Q: Which surface of the target does this antibody cover?

A: In the model, the Fv lies across the β-sheet and neighbouring loops of CyaY, an iron-sulfur cluster assembly protein from Ralstonia nicotianae. Every structure and binding effect here is computed, not measured.

Q: The target sequence is: MPPLTESEFLALADAELGRIERTVERAADEVDADIEIGRVGNVLTLEFDDGSKIIINSQTPMQELWVAARAGGFHFRRNDGRWVDTRSGEELYVALSRYVSQQSEVDVTLVAD

The starting Fv is: VH: QVQLQESGPGLVKPSQTLSLTCSFSGFSLSDPFSGVGWIRQPSGKGLEWLAHIFFFDVTNYNPSLKSRLTISKDTSKNQVSLKITSVTAADTAVYFCAHSYMFSYVYQYWGQGTLVTVSS VL: DIQMTQSTSSLSASVGDRVTITCRASQSVNGYLNWYQQKPGKAVKLLIYYAKYLQSGVPSRFSGSGSGTDYTLTISSLQQEDFATYFCQQQFSDAYTFGQGTKLEIK

Backbone model:
């Protein structure tokens, strides 16, 4: 896997956090789910009605996006233009759909633009 | 100035439940990036990872011990607890708690450890 | 579970020597590997995280390298205070297993 430069990774990670934010907003509106979304720098927070959270952030030294959810902690690395779980190979939006659906207790499907 | 300190019973009889407490300062379990893990070391042996708790009750357990382990937190007291049921002599060890940051199992700060002996 | 093997259980060296401690995983751990130092009567100390990054406050004579299944901790010029046991740990999969340790004896 060819390495990205630091600036390339930062740009791709920042863009992806923004895409996750927009995608969650859209999907939550479609199913009338209450998900509060906050972003500070490289950290995106989703908060659910039961007070639980999903935290998504970028990790420049590893060139990864990290996700902490009720289901556990997960690491995603870029492979062929997609972000995939470094352990399972699962695609980012497929995984996030599952995590968000678990914590919102409503089926939420996240499809990136 | 992260500090952690383990406390435990010292001596536990076989088949009983072992309860351990990690008291800490310098971080909060309401911080979404902080976590606490438990690691043990039997005498003369290596380190064995047991369990970890992140913010909001996200927990992970060593699969070989999972049925016997429970990790929990008390945020108001800055404490994390570990319970191990049905103990045997194989559970005799020094037990450590340790702090990790950024949703990782990189243990930056460790307590000094507490010895627990399982004996009649 | 991923088994972590430190093939050398004990290693002797003199002050000033270059020392290399090895750790092998039963399958690739993709750089999710940490190194710790344990001295009797002291808290365990993190040295290296993610195979190669030096923890704050750790002397620059310590370094880590490796990829896939094979990882090394190097001490470039051994000091008296480096007498200790060294453990690797993978954090790639559940169990987050440690190697069995390498005891470094000075002299």
């Amino acid at each position: 896997m060819p390495p990205l430069t630091e600036s390339e990774f930062l740009a791709l990670a920042d863009a992806e956090l923004g895409r996750i934010e927009r995608t969650v907003e859209r999907a939550a509106d479609e199913v009338d789910a209450d998900i509060e979304i906050g972003r500070v720098g490289n950290v995106l927070t989703l908060e659910f009605d039961d007070g639980s959270k999903i935290i998504i952030n970028s990790q420049t030294p590893m060139q990864e996006l990290w996700v902490a959810a009720r289901a556990g902690g997960f690491h995603f690395r870029r492979n062929d233009g997609r972000w995939v779980d470094t352990r399972s190979g699962e695609e980012l939006y497929v995984a996030l759909s599952r995590y968000v659906s678990q914590q919102s207790e409503v089926d939420v499907t996240l499809v990136a633009d | 100035q992260v500090q952690l300190q383990e406390s435990g019973p010292g001596l536990v009889k076989p088949s009983q439940t072992l309860s351990l407490t990690c008291s800490f300062s310098g971080f909060s379990l309401s911080d979404p990036f902080s976590g606490v893990g438990w690691i043990r070391q039997p005498s003369g042996k290596g380190l064995e990872w047991l369990a970890h708790i992140f913010f909001f009750d996200v927990t992970n357990y060593n699969p070989s011990l999972k049925s016997r382990l429970t990790i929990s937190k008390d945020t108001s007291k800055n404490q994390v607890s570990l319970k191990i049921t049905s103990v045997t002599a194989a559970d005799t060890a020094v037990y450590f708690c340790a702090h990790s940051y950024m949703f990782s199992y990189v243990y930056q700060y460790w307590g000094q450890g507490t010895l627990v002996t399982v004996s009649s | 579970d991923i088994q972590m093997t430190q093939s050398t259980s004990s290693l002797s060296a003199s002050v000033g020597d270059r020392v290399t401690i090895t750790c092998r995983a039963s399958q690739s751990v993709n750089g999710y590997l940490n190194w710790y130092q344990q001295k009797p009567g002291k808290a365990v100390k993190l040295l290296i995280y993610y195979a190669k990054y030096l923890q704050s406050g750790v002397p620059s004579r310590f370094s880590g390298s490796g990829s896939g299944t094979d990882y090394t901790l190097t001490i470039s010029s051994l000091q008296q205070e480096d007498f200790a046991t060294y453990f690797c740990q993978q954090q790639f999969s559940d169990a987050y297993t440690f190697g069995q340790g390498t005891k470094l004896e000075i002299k």

How do they meet?

A: H: and L: mark the heavy and light chains, and target residues have no prefix. Numbering is sequential along each chain, not by an antibody scheme. The heavy loops cover a largely nonpolar patch around Ile55, Trp66 and Ala68, while the light loops reach Pro61, Met62 and the polar Glu64, His75 and Arg87. Each step is compared with the parent sequence, the best design so far.

Q: What do H:Phe56→Tyr, H:Phe103→Leu and L:Asp94→Tyr do together?

A: Predicted binding is weaker. In the parent sequence, H:Phe56 rests on Lys53, H:Phe103 covers Ile55 and Ala68, and L:Asp94 forms a salt bridge with Arg87. Losing that charge pair may hurt, but the variant cannot be placed reliably, and the mutations' effects cannot be separated.

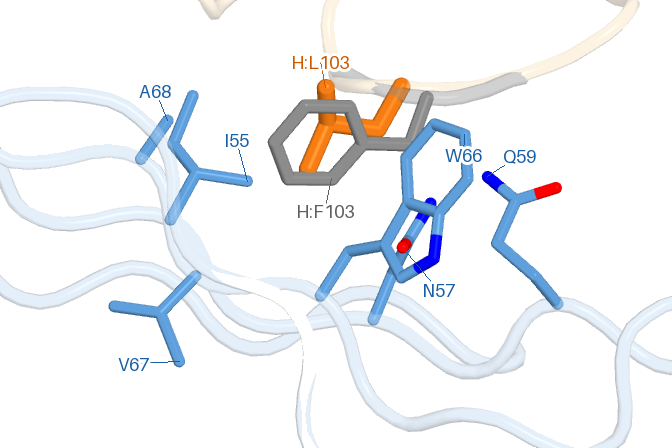
H:Phe103→Leu near Ile55, Trp66 and Ala68, with the old binder overlaid on the new pose, the old side chain gray, the new one orange and target residues blue. Throughout, dashed lines are the polar contacts of just the one model drawn; some don't hold up in repeat predictions, and the text doesn't count them.

Q: What about L:Tyr32→His in CDR-L1?

A: Computed binding probably goes down. The tyrosine lies against Met62, Glu64 and His75 and hydrogen-bonds to Glu64, His75 and Thr86. Histidine may be too short to span that network, though its position is uncertain.

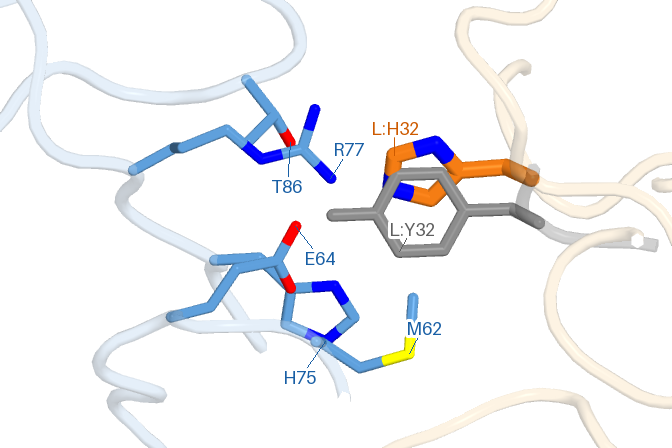
L:Tyr32→His beside Glu64, His75 and Thr86.

Q: And L:Tyr32→Gln?

A: This variant is predicted to bind more weakly. No dependable pose emerges, but glutamine and histidine can both hydrogen-bond, which suggests that polarity cannot replace tyrosine's broad ring and reach.

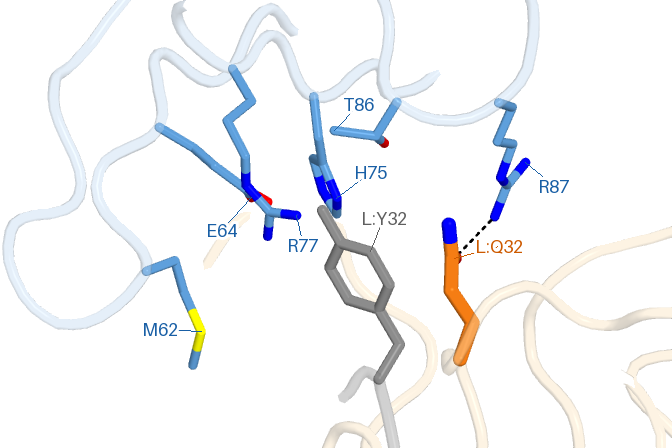
L:Tyr32→Gln with Met62, Glu64, His75 and Thr86.

Q: How does H:Val58→Asn in CDR-H2 fare?

A: Predicted binding is about the same. Valine touches Arg70 and Gly72, whereas asparagine hydrogen-bonds to the backbone of Lys53 and Ala68 in a shifted pose. H:Phe103 also trades Ala68 for Val43, so gains and losses may cancel.

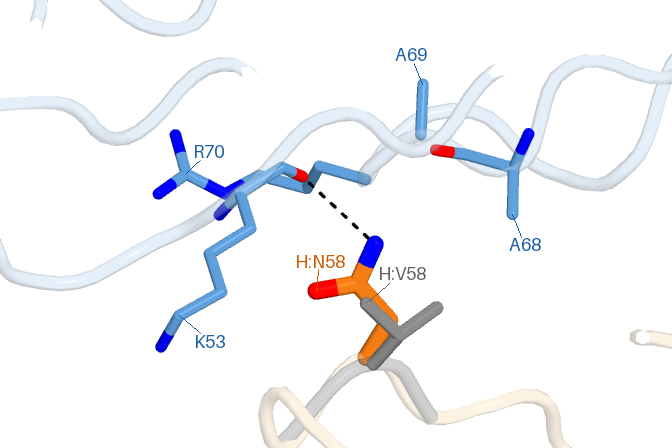
H:Val58→Asn near Lys53, Ala68 and Arg70, with the old binder overlaid on the new pose.

Q: What happens with L:Tyr50→Val in CDR-L2?

A: Computed binding hardly moves. The tyrosine leans on Met62 and Trp66, and valine's placement is unclear, so the contacts do not explain why losing the ring is tolerated.

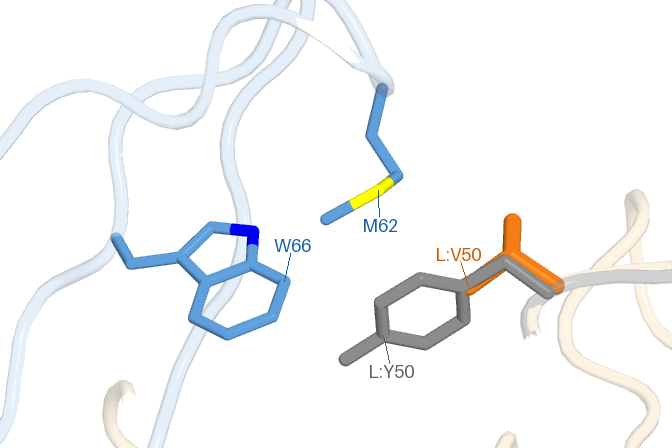
L:Tyr50→Val beside Met62 and Trp66.

Q: And H:Phe56→Trp?

A: It is predicted to bind about as tightly. The larger ring keeps Lys53 and reaches Ile55, while H:Val58 loses Gly72. Extra aromatic surface here seems to bring no net benefit.

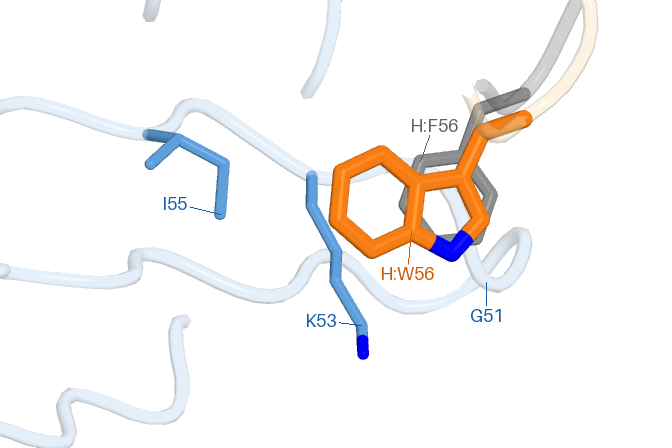
H:Phe56→Trp next to Lys53 and Ile55.

Q: What does H:Phe33→Val do in CDR-H1?

A: Predicted binding is essentially unchanged. Phenylalanine covers Val43 and Ile55, while the shorter valine finds no lasting partner. Those ring contacts appear dispensable in this background.

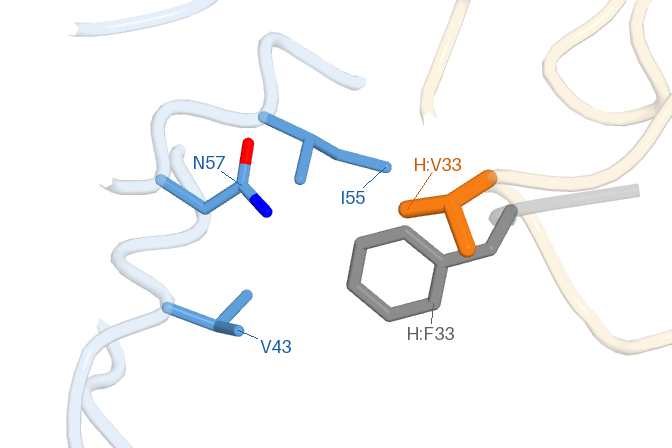
H:Phe33→Val near Val43, Ile55 and Asn57.

Q: Suppose H:Val58→Asn is paired with H:Phe103→Thr?

A: The pair probably weakens predicted binding, and its pose is unreliable. Since the asparagine alone is neutral, suspicion falls on threonine, whose hydroxyl may suit nonpolar Ile55 and Ala68 poorly. The starting design remains the parent sequence.

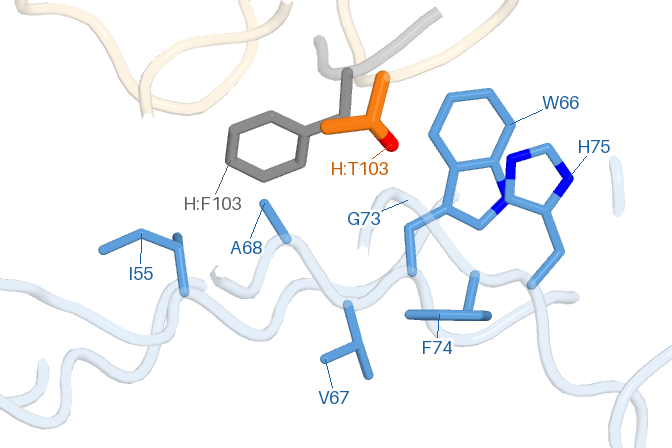
H:Phe103→Thr among Ile55, Trp66 and Ala68.

Q: How about H:Phe56→Met?

A: Computed binding goes up, making this the parent sequence. Where phenylalanine meets only Lys53, methionine also reaches Ser52 and Ala69, although H:Val58 loses Gly72. A flexible chain plausibly follows this surface better than the rigid rings of phenylalanine or tryptophan.

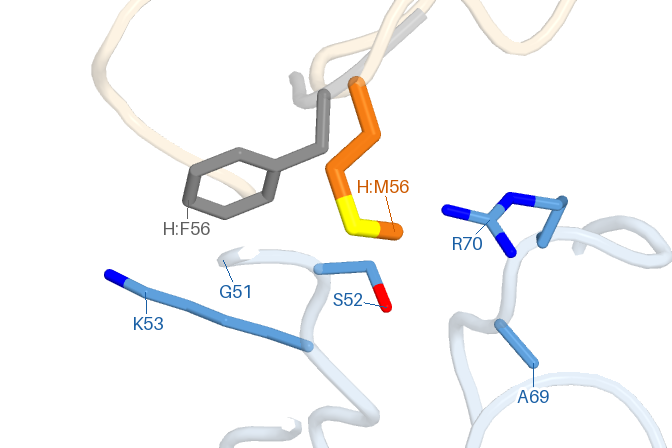
H:Phe56→Met with Ser52, Lys53 and Ala69.

Q: What comes of H:Phe103→Val with L:Tyr53→Phe?

A: Predicted binding is slightly stronger, and both are carried forward. H:Val103 sits against Gly73 instead of Ile55 and Ala68, and H:Tyr101 gains Trp66. Without the hydroxyl, L:Phe53 gives up a hydrogen bond to the Pro61 backbone, and its packing moves from Met62 to Pro61. This step alone cannot divide the credit.

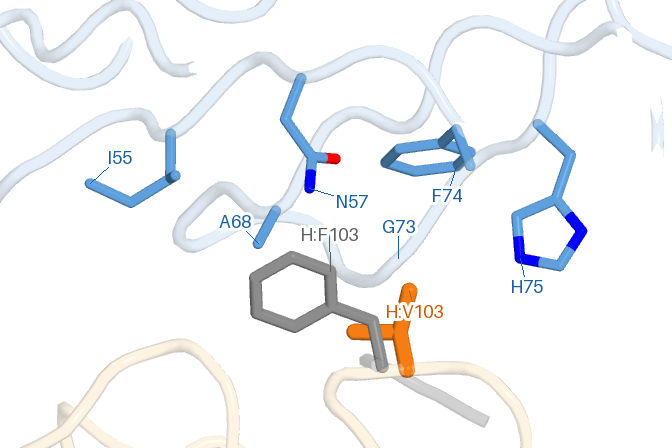
H:Phe103→Val near Ile55, Ala68 and Gly73.

Q: And H:Val103→Pro, in CDR-H3?

A: Computed binding holds level, so valine stays. Proline adds Trp66, Phe74 and His75 to the Gly73 contact, but H:Tyr101 leaves Trp66 and H:Met56 leaves Lys53, perhaps offsetting the gain.

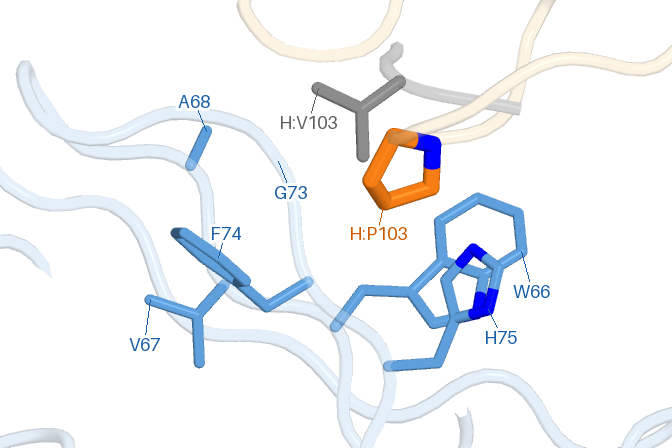
H:Val103→Pro beside Trp66, Gly73, Phe74 and His75.

Q: What about H:Tyr105→Ala, H:Gln108→Thr and L:Gln91→Asp together?

A: This variant is predicted to bind far more tightly and becomes the parent sequence. None of these CDR-H3 and CDR-L3 positions touches the target consistently, before or after. Elsewhere, H:Val103 gains Trp66 and Ala68, and H:Phe55 gains Lys53. The effect is presumably indirect, perhaps through how the loops settle, and no single mutation can be credited.

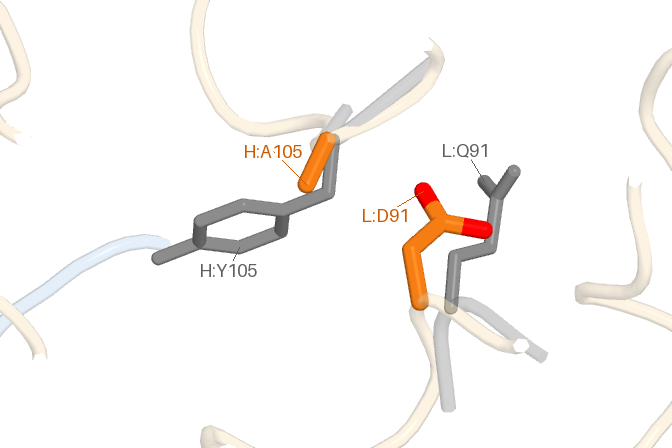
L:Gln91→Asp and H:Tyr105→Ala, with no target residue near enough to draw.

Q: How does H:Val103→Ile compare?

A: There is no real change in predicted binding. Isoleucine keeps Trp66, Ala68 and Gly73 and extends over Phe74 and His75, but lacks valine's backbone hydrogen bond to His75. The site seems to accept several compact nonpolar residues, and valine stays.

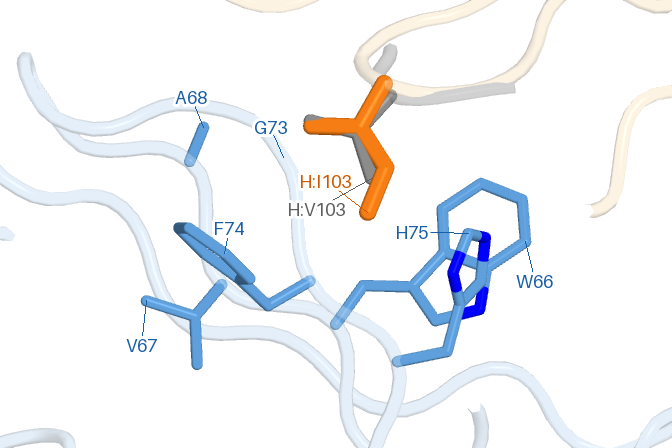
H:Val103→Ile among Trp66, Ala68, Phe74 and His75.

Q: What follows from H:Val58→Asn, L:Asn30→Ser and L:Phe53→Tyr?

A: Computed binding goes down. H:Asn58 exchanges packing against Arg70 and Gly72 for a hydrogen bond to the Arg70 backbone, and L:Tyr53 bonds to the Pro61 backbone again. L:Ser30 keeps its backbone bond to Arg77 but loses asparagine's other bonds, to Arg77 and Thr86. H:Phe55 and H:Met56 also come off Lys53. Any of these losses could contribute.

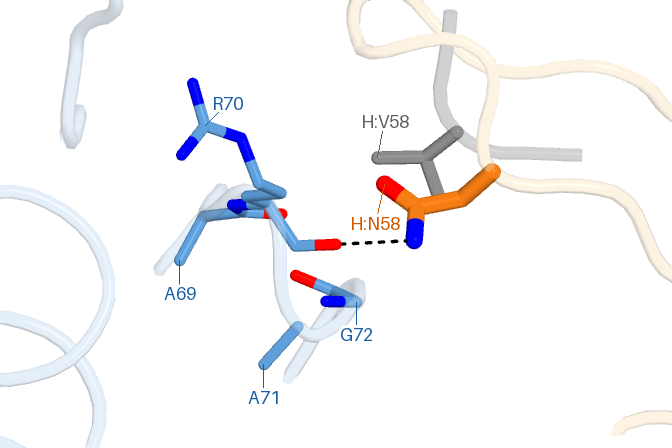
H:Val58→Asn next to Arg70 and Gly72.

Q: And H:Val103→Ser with L:Phe92→Thr and L:Ser93→Tyr?

A: Predicted binding is far weaker. The pose shifts, and H:Ser103 only grazes Asn57, Gln59 and Trp66, where valine nestles against Trp66, Ala68 and Gly73. L:Thr92 loses the ring's contact with Arg87, although L:Tyr93 now lies against that arginine and hydrogen-bonds to it. Replacing nonpolar contacts with small polar groups may unseat the loops, but the blame cannot be apportioned.

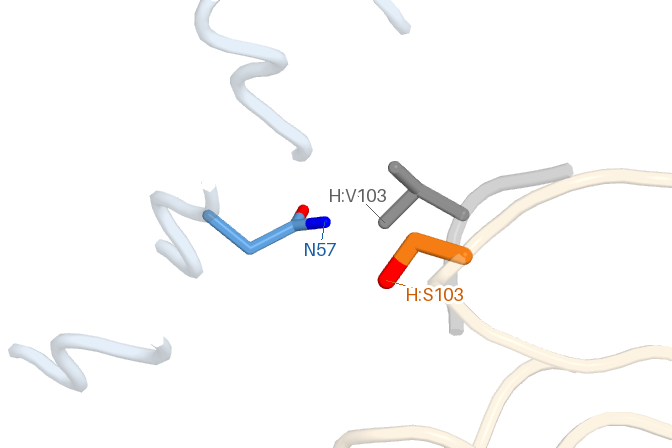
H:Val103→Ser near Asn57, with the old binder overlaid on the new pose.

Q: What does H:Val58→Tyr do?

A: It leaves computed binding about where it is and is not kept. The ring retains Gly72 and swaps Arg70 for Ala71. Nearby, H:Met56 gains Ala68 but loses Ser52 and Lys53, so the bulk seems merely to redistribute contacts.

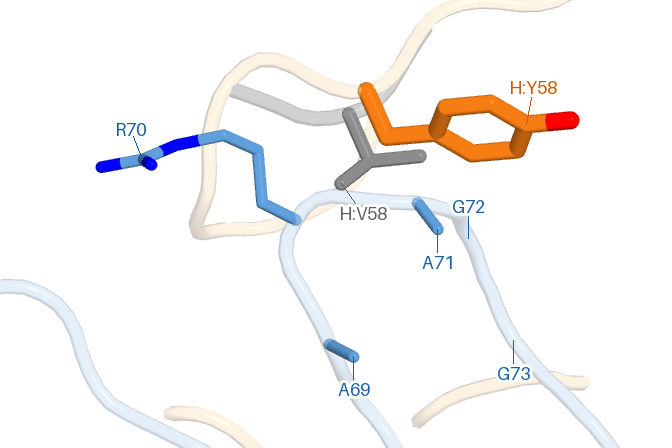
H:Val58→Tyr beside Arg70, Ala71 and Gly72.

Q: What about L:Phe53→Tyr alone?

A: It is predicted to bind slightly more weakly, so phenylalanine stays. Either ring rests on Pro61, and tyrosine adds a hydrogen bond to its backbone. However, L:Tyr50 loses its bond to Arg77, and H:Phe55 and H:Met56 lose Lys53. Satisfying the hydroxyl may cost a little fit elsewhere.

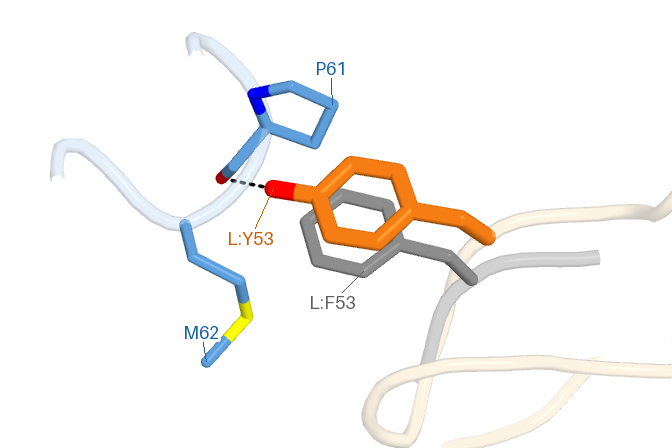
L:Phe53→Tyr with Pro61 and Met62.

Q: How does H:Met102→Gly turn out?

A: Predicted binding is stronger, and the mutation joins the parent sequence. Methionine contacts Ile55, Asn57 and Trp66, whereas glycine just brushes Trp66. H:Phe33 leaves Val43 for Asn57 and Trp66, and H:Val103 gains Phe74 while losing Ala68 and its bond to His75. Removing the side chain may let its neighbours settle onto the sheet.

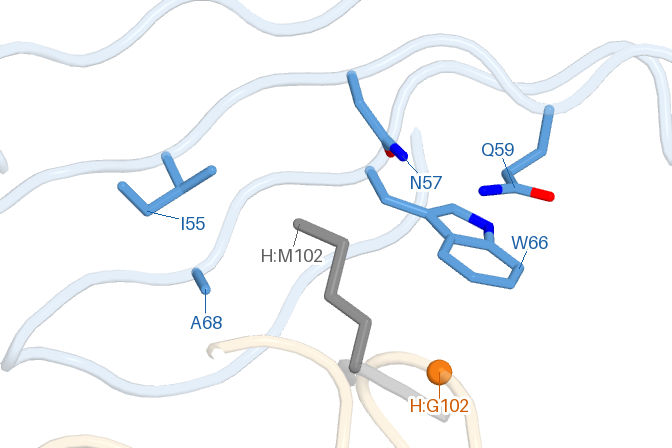
H:Met102→Gly near Ile55, Asn57 and Trp66.

Q: And L:Ser93→Gln in CDR-L3?

A: Computed binding goes down, so serine stays. Serine only skims Arg87, and glutamine has no stable partner. The backbones of L:Asp91 and L:Phe92 gain hydrogen bonds to Arg87, but L:Asp94 loses its salt bridge there and L:Asn30 loses a bond to Arg77. The new bonds apparently do not compensate.

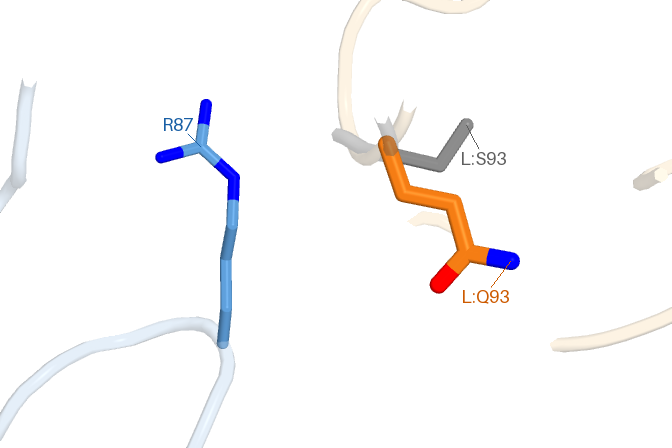
L:Ser93→Gln beside Arg87.

Q: Which design ranks highest overall?

A: The top-ranked sequence is: VH: QVQLQESGPGLVKPSQTLSLTCSFSGFSLSDPFSGVGWIRQPSGKGLEWLAHIFFMDVTNYNPSLKSRLTISKDTSKNQVSLKITSVTAADTAVYFCAHSYGVSAVYTYWGQGTLVTVSS VL: DIQMTQSTSSLSASVGDRVTITCRASQSVNGYLNWYQQKPGKAVKLLIYYAKFLQSGVPSRFSGSGSGTDYTLTISSLQQEDFATYFCQQDFSDAYTFGQGTKLEIK

It carries H:Phe56→Met, H:Met102→Gly, H:Phe103→Val, H:Tyr105→Ala, H:Gln108→Thr, L:Tyr53→Phe and L:Gln91→Asp. It is predicted to bind far more tightly than the start, with a confidently modelled interface.

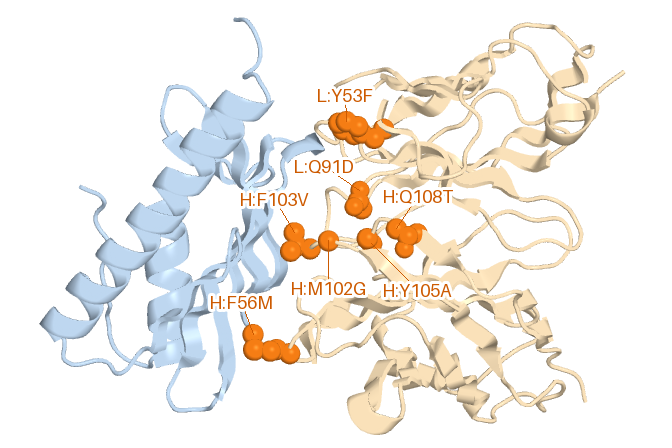
The whole final complex, with the target pale blue, the binder pale orange and side chains that differ from the start as orange spheres.

Q: What does this target want from a binder?

A: The predictions favor a close nonpolar fit over the sheet. H:Pro32, H:Phe33 and H:Phe55 cover Ile55, H:Tyr101 meets Trp66, and flexible H:Met56 lies along Ser52, Ala69 and Arg70. Near Trp66 and Gly73, H:103 suits a compact nonpolar residue such as valine, with glycine beside it at H:102, while H:58 tolerates varied side chains. Away from the contact surface, H:Ala105, H:Thr108 and L:Asp91 are favored as a group.

On the light chain, they favor hydrogen bonds from L:Asn30 and L:Tyr32 to the patch formed by Glu64, Arg77 and Thr86, joined by the more replaceable L:Tyr50. Phenylalanine at L:53 suits Pro61 and Met62, and Arg87 is held by the ring of L:Phe92 and the charge of L:Asp94. They disfavor glutamine, and probably histidine, at L:32, glutamine at L:93, and the combinations that put a small polar residue at H:103 or remove the acid at L:94.